Client: The target is transcription and mRNA export factor ENY2, from Rhabditida.

Target sequence: MSTSGQPVTKAALERRFIESGEGDRMKELLLQRLRETGWVEEVENMCRNVIQTKGIEQVTLEEVVAEVKGQARRAVPDEVKRELMQNIRTFLQQESGIADL

Starting binder: MSFFEAFKALAKLGPLPIKNEADLPRFISVVIKILVLNLVYDIFEDYLDPDFAKRRRKKEKKKKKKKKKKKKK

Predicted complex (target, then binder):
């Protein structure tokens, strides 16, 4: 239970983000935007290449994620990234009163 | 432990490794979901990072200063 004037903690914001369903909503929004730009297809090809190189029986989810993560992140269009940042900003303003932004 | 490291631990508990090519589309779909989720939480964590918040305020303050100069003229 929080008290009046208490600073908003990182853990409390993370919990609200998960519990409110905003995290899931933003994931779905981001995926839809990324699918529209062709990012999903590009990343699928990256994943396929890593799996072929390492071998189907030896590769794990963690290895593929680690190998592809850097390239996949760089492939995200700035406008999609900006849209995600705007949504997160709106959430933070609603839940914590982070007017300091 | 960061949010990112927690997601890596959960990924290890997720779908089993690929056994044959028929599992490949499902496996890649899971990888994509993990990558998208990581991106969401990485940006969320950046907003909560004190150092990043300082950089955003400094950048925003610079933008307001530029806007104020235009109006003053």
């Amino acid at each position: 239970m929080s008290t009046s004037g208490q600073p908003v903690t990182k853990a409390a914001l993370e919990r609200r983000f998960i519990e409110s369903g905003e995290g899931d909503r933003m994931k779905e929004l981001l995926l839809q935007r990324l699918r529209e730009t062709g990012w999903v297809e590009e990343v699928e090809n990256m994943c396929r290449n890593v799996i072929q190189t390492k071998g189907i029986e030896q590769v794990t989810l963690e290895e593929v994620v680690a190998e592809v993560k850097g390239q996949a992140r760089r492939a995200v269009p700035d406008e999609v990234k900006r849209e995600l940042m705007q949504n997160i900003r709106t959430f933070l303003q609603q839940e914590s009163g982070i007017a300091d932004l | 432990m960061s949010f990112f490291e927690a997601f890596k631990a959960l990924a290890k508990l997720g779908p089993l490794p690929i056994k044959n090519e028929a599992d490949l589309p499902r496996f890649i779909s899971v990888v994509i979901k993990i990558l998208v989720l990581n991106l969401v939480y990485d940006i969320f964590e950046d907003y909560l990072d004190p150092d990043f918040a300082k950089r955003r305020r400094k950048k925003e303050k610079k933008k307001k200063k530029k806007k104020k100069k235009k109006k003053k003229k």

Consultant: All structures and changes in binding here are predictions, not measurements.

Client: Would you expect the binder edits F3I, N38E and I43S to destabilise the complex?

Consultant: No, it is predicted to be stabilised. N38 only grazes target V65, whereas E38 forms a salt bridge with K69 and a backbone hydrogen bond to R73, so an acid seems to suit this basic patch. I3 packs against target E14, R15 and I18, where F3 made little contact, and binder F4 settles alongside. S43 keeps target L84 but gives up M85 and I88. No edit can take sole credit, and all three enter the parent, the best design so far.

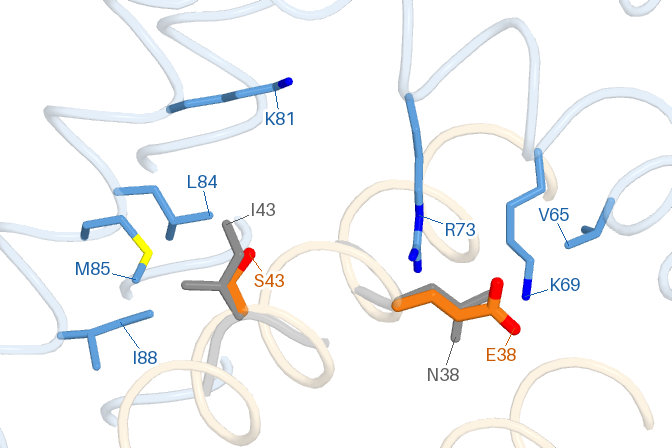
I43S and N38E near target K69, R73, L84 and I88, with old side chains gray, new ones orange and target residues blue. Here and below, any dashes link polar atoms that lie close in one sampled model; the text goes by what most predictions agree on, which may be fewer bonds.

Client: Do Y47F and R56L make it a weaker binder?

Consultant: No, a stronger one is predicted, and both carry forward. F47 lies against target M85, I88, R89 and L92 just as Y47 does, so the hydroxyl looks dispensable on this largely hydrophobic surface. Neither residue at 56 makes a steady contact. Binder E45 gains a salt bridge with target K10, but the cause of the improvement is unclear.

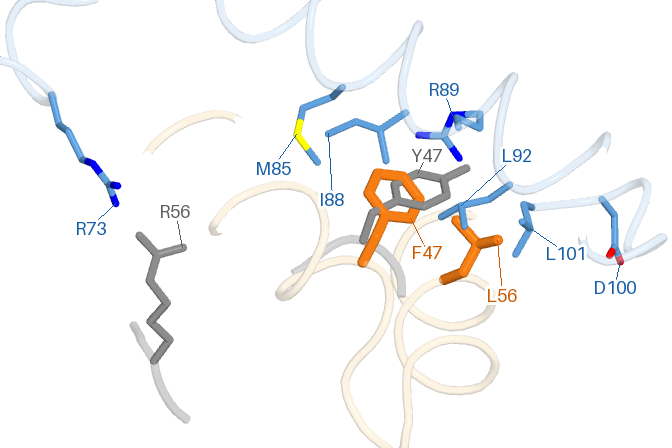
Y47F and R56L with target M85, I88, R89 and L92.

Client: If the S43N and F44H variant were made, would it lose grip?

Consultant: Yes, its predicted grip loosens greatly, and it has no reliable bound arrangement. In the parent, S43 makes only slight contact, while F44 nestles among target L13, E14, F17, I88, F91 and L92. A smaller, polar histidine probably suits that greasy pocket poorly, though N43 may share the blame.

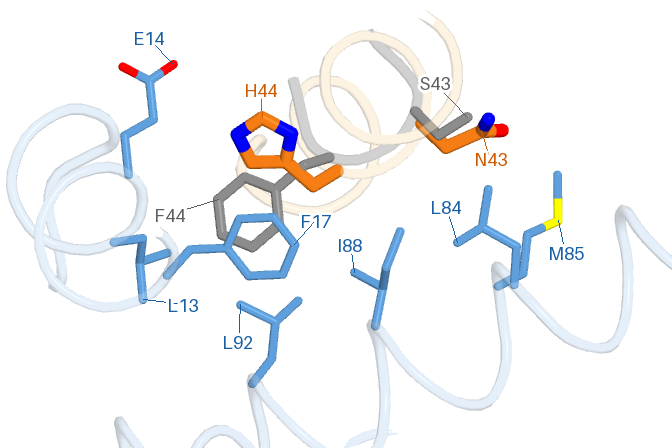
F44H and S43N with target L13, F17, L84, I88 and L92.

Client: Would you expect E45Y and L48D to destabilise the complex?

Consultant: Yes, it is likely to be severely destabilised. Y45 hydrogen-bonds to target E14 but gives up the salt bridge with K10. L48 packs against target K10 and L92, whereas D48 hardly reaches K10, and binder F4 loses its contacts too. Replacing a hydrophobic contact with a short, charged side chain is a plausible cause.

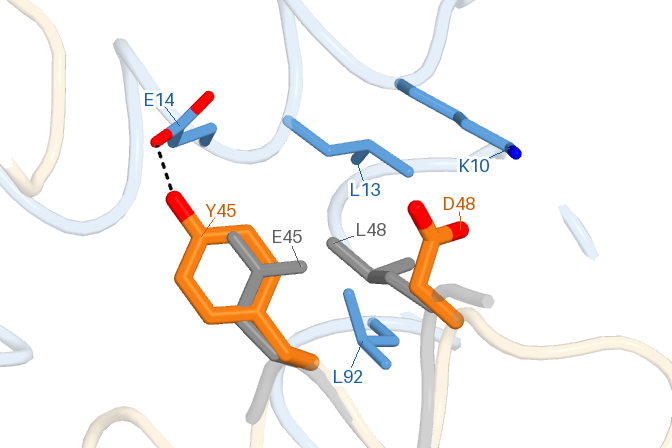
E45Y and L48D with target K10, L13, E14 and L92.

Client: Does A53M weaken binding?

Consultant: No, the prediction is stronger binding. A53 has no steady partner, while the long, flexible methionine reaches target V8, T9 and L13. Binder F52 and L56 also gain contacts, with target L92 and V8 respectively. This added packing apparently outweighs losing the salt bridge from binder E45 to target K10. M53 joins the parent.

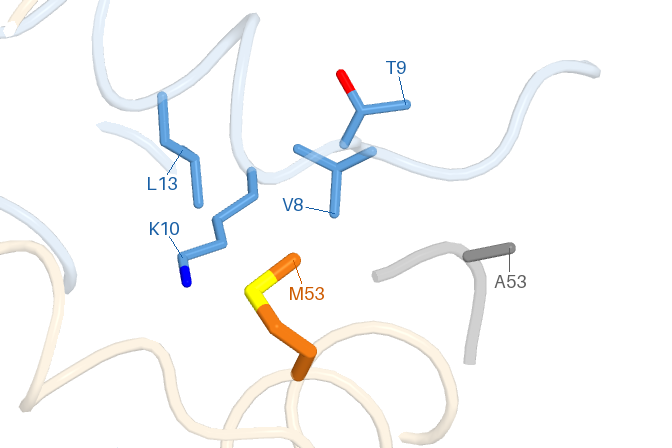
A53M with target V8, T9, K10 and L13, the old binder laid onto the new pose.

Client: With S2N, L48Y and E60T, would it lose grip?

Consultant: Yes, its modelled grip is far looser. Y48 keeps target K10 and L13 but loses L92, and binder I3 and F4 shed contacts, so the bulkier ring may fit badly. N2 loses a faint contact with target E14. T60 trades packing on target V8 for a hydrogen bond to its backbone and packing on P7.

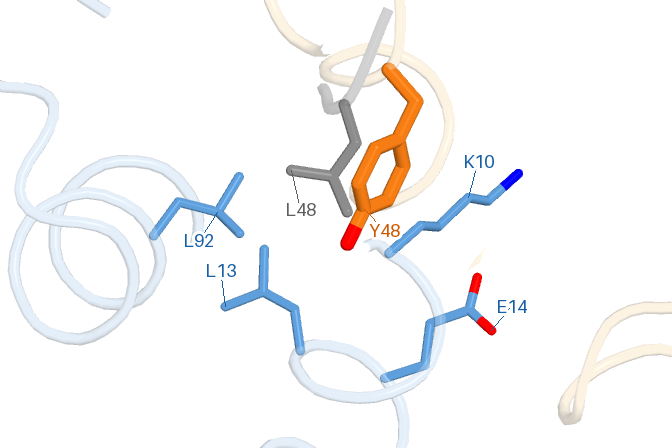
L48Y with target K10, L13, E14 and L92.

Client: Would you expect R55K to destabilise the complex?

Consultant: No, stability likely stays the same. Both side chains are positive and only brush target D100 and L101, so little seems at stake. The parent keeps R55.

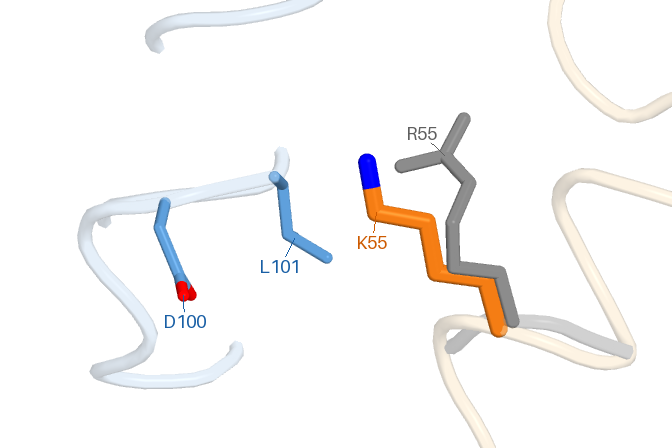
R55K with target D100 and L101.

Client: Do L48D, R55M and K59Q make it a weaker binder?

Consultant: Yes, far weaker by prediction. D48 has no steady contact, where leucine holds target K10, L13 and L92. Neutral Q59 loses the salt bridge and hydrogen bond that K59 makes with target D100. M55 picks up target I98, but that is apparently little compensation for the losses.

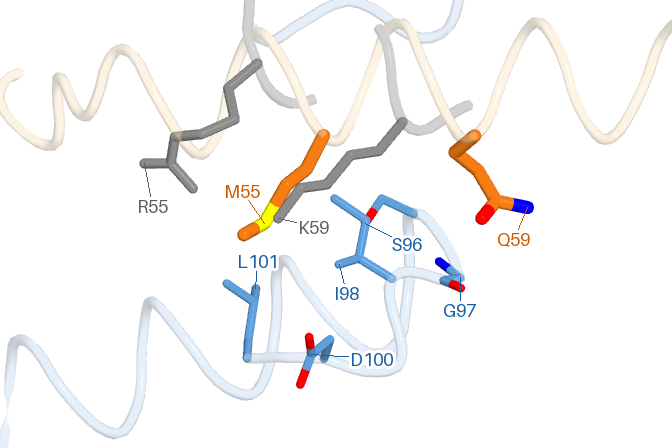
K59Q and R55M with target S96, G97, I98, D100 and L101.

Client: If the S2T and L37A variant were made, would it lose grip?

Consultant: No, its predicted grip stays about the same. T2, like serine, just grazes target E14. A37 still touches target K27, and binder Y41 gains packing and a hydrogen bond there, perhaps making up for the smaller side chain. Neither edit is kept.

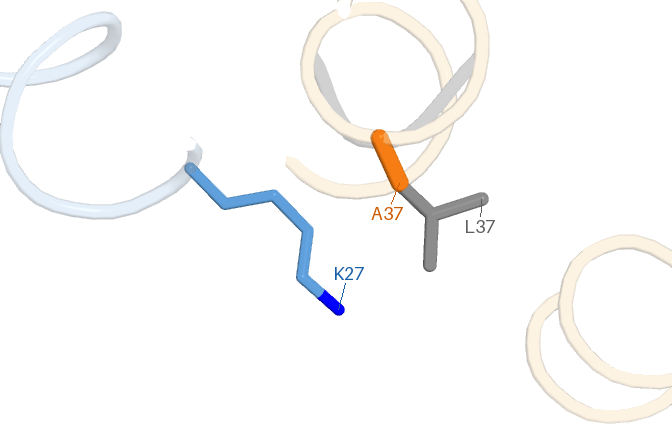
L37A with target K27.

Client: Would you expect V30A and L48E to destabilise the complex?

Consultant: Yes, it is likely destabilised. A30 still meets target L61, though binder L16 no longer does. E48 packs against target K10 and forms a backbone hydrogen bond with it, but loses L13 and L92 and brings its negative charge close to E14. Lost packing and repulsion could both contribute.

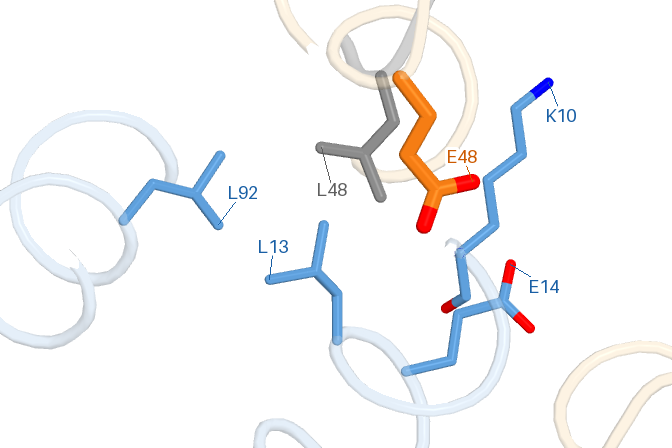
L48E with target K10, L13, E14 and L92.

Client: Does K64L make it a weaker binder?

Consultant: No, predicted binding is essentially unchanged. K64 only skims the target's loop from T3 to Q6, and leucine finds no steady partner, so there seems little to lose. The parent stands.

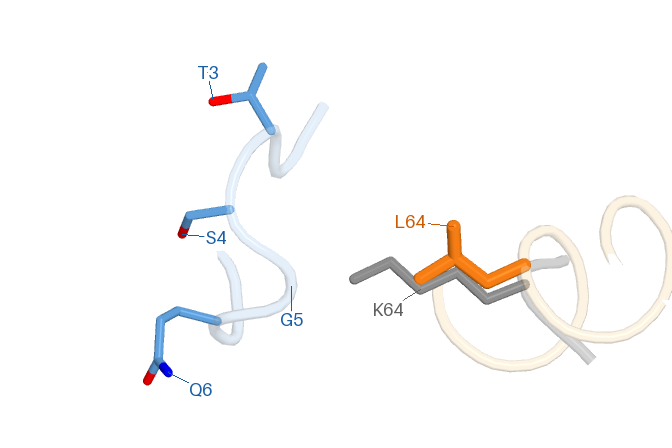
K64L with target T3, S4, G5 and Q6.

Client: Would the F27W variant lose grip?

Consultant: No, its grip is expected to stay about level. Both rings cover target I51, V59, T60, L61 and V64. The patch seems to have room for tryptophan without rewarding the extra bulk, so F27 remains.

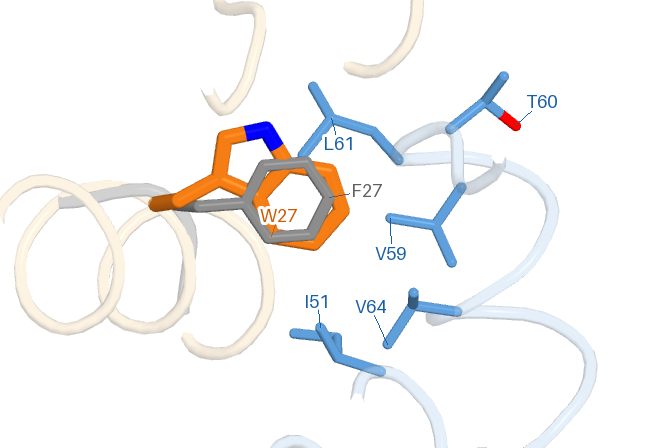
F27W with target I51, V59, T60, L61 and V64.

Client: Would you expect K12R, L24F and F47G to destabilise the complex?

Consultant: Yes, the complex is predicted to be less stable. F24 keeps leucine's partners, target I51 and I56, while R12 has only a light touch on target E62, where K12 packs. G47 gives up the ring's packing on target M85, I88, R89 and L92. That loss is the likeliest cause, and glycine may also unsettle the helix.

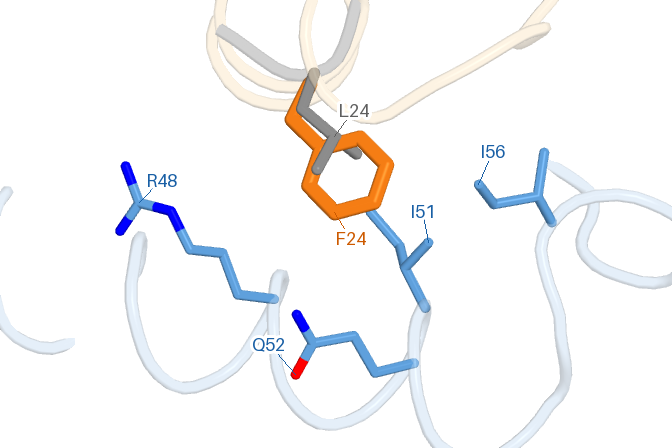
L24F with target R48, I51, Q52 and I56.

Client: Do F27L, E38L and K59A weaken binding?

Consultant: Yes, weaker binding is predicted. L27 retains only target L61 from the broad patch under the ring. L38 cannot form the salt bridge with target K69, and A59 keeps target I98 but loses D100. With aromatic packing and both charge pairs removed together, their separate costs are unknown.

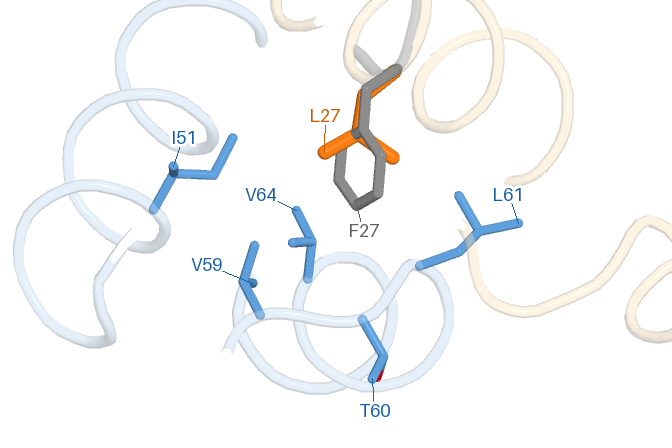
F27L with target I51, V59, T60, L61 and V64.

Client: With Y41F, E45D and K64R, would it lose grip?

Consultant: No, the computed grip is much the same, and the parent stays. F41 packs on target F17 and I18 as tyrosine does, and R64 rests on target G5. D45 gains packing and a backbone hydrogen bond with target K10, but like E45 it holds a negative charge near E14.

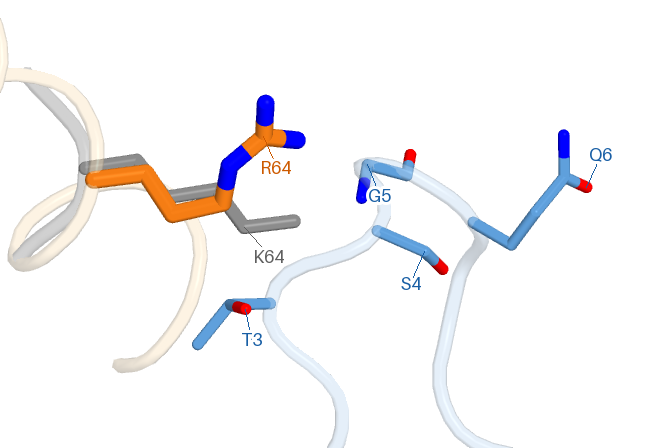
K64R with target T3, S4, G5 and Q6.

Client: Would you expect G14K and E45S to destabilise the complex?

Consultant: No, it is likely stabilised, and both edits are kept. Small, neutral S45 removes the like-charge pairing with target E14 and hydrogen-bonds to both K10 and E14, which plausibly explains the gain. Binder K14 only brushes target L61, where glycine has no steady contact, but it may also contribute.

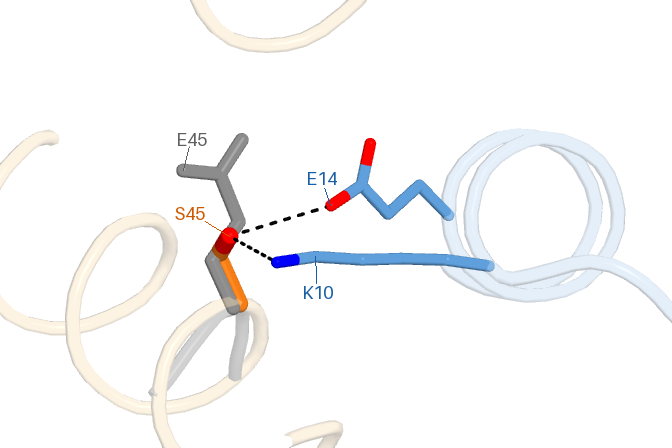
E45S with target K10 and E14.

Client: Do I18L, R57L and E60Q make it a weaker binder?

Consultant: No, predicted binding hardly changes. L18 meets target I56 as isoleucine does. L57 swaps a hydrogen bond to the backbone of target V8 for packing on that residue. Q60 loosens contact with target M1, S2 and V8, while binder K63 gains a hydrogen bond to the backbone of G97. These shifts may offset one another, and the parent is retained.

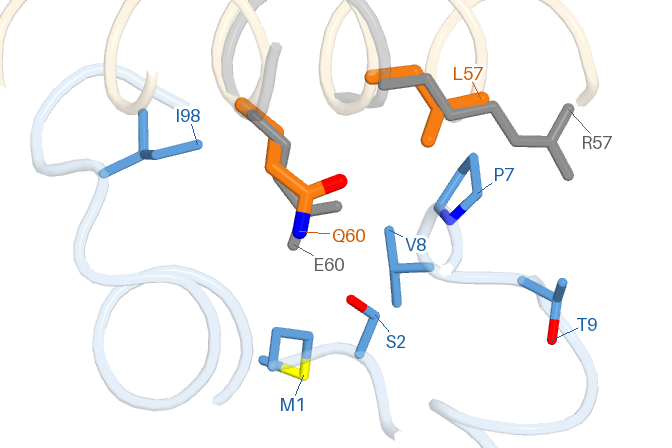
E60Q and R57L with target M1, S2, P7 and V8.

Client: Which design is best overall?

Consultant: The one carrying F3I, G14K, N38E, I43S, E45S, Y47F, A53M and R56L. It is predicted to bind far better than the starting binder, with a confidently modelled interface.

Its sequence is: MSIFEAFKALAKLKPLPIKNEADLPRFISVVIKILVLELVYDSFSDFLDPDFMKRLRKKEKKKKKKKKKKKKK

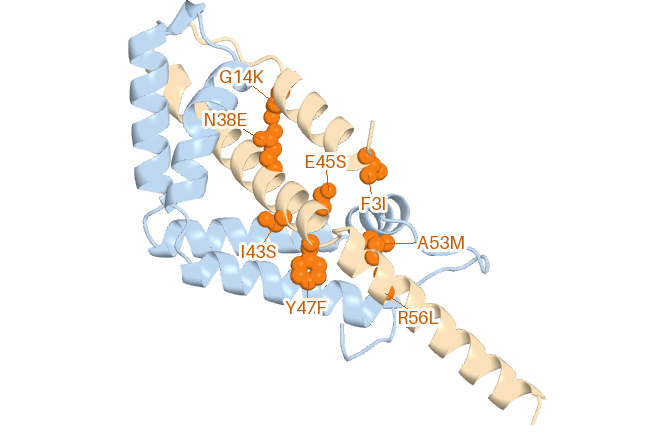
The whole final complex, with the target pale blue, the binder pale orange and side chains that differ from the start as orange spheres.

Client: What does this target want from a binder?

Consultant: The predictions favor broad hydrophobic packing along the binder's second helix and just beyond. That means a large aromatic at 27 over target I51, L61 and V64, phenylalanine at 44 among target L13, F17 and I88, and a ring at 47 against target L92. Leucine at 48 bridges target L13 and L92, while methionine at 53 reaches V8 and L13 and gives the one gain traceable to a single edit. On the first helix, I3 and F4 cover target E14 and I18.

Among polar positions, they favor an acid at 38 facing target K69, lysine at 59 facing D100, and a small, neutral hydrogen-bonding residue at 45 beside K10 and E14. They disfavor a polar ring at 44, acids or tyrosine at 48, shrinking 27 or 47, and removing those salt bridges, although each warning rests on designs with several edits. Positions 37, 55 and 64 look tolerant of the substitutions tried.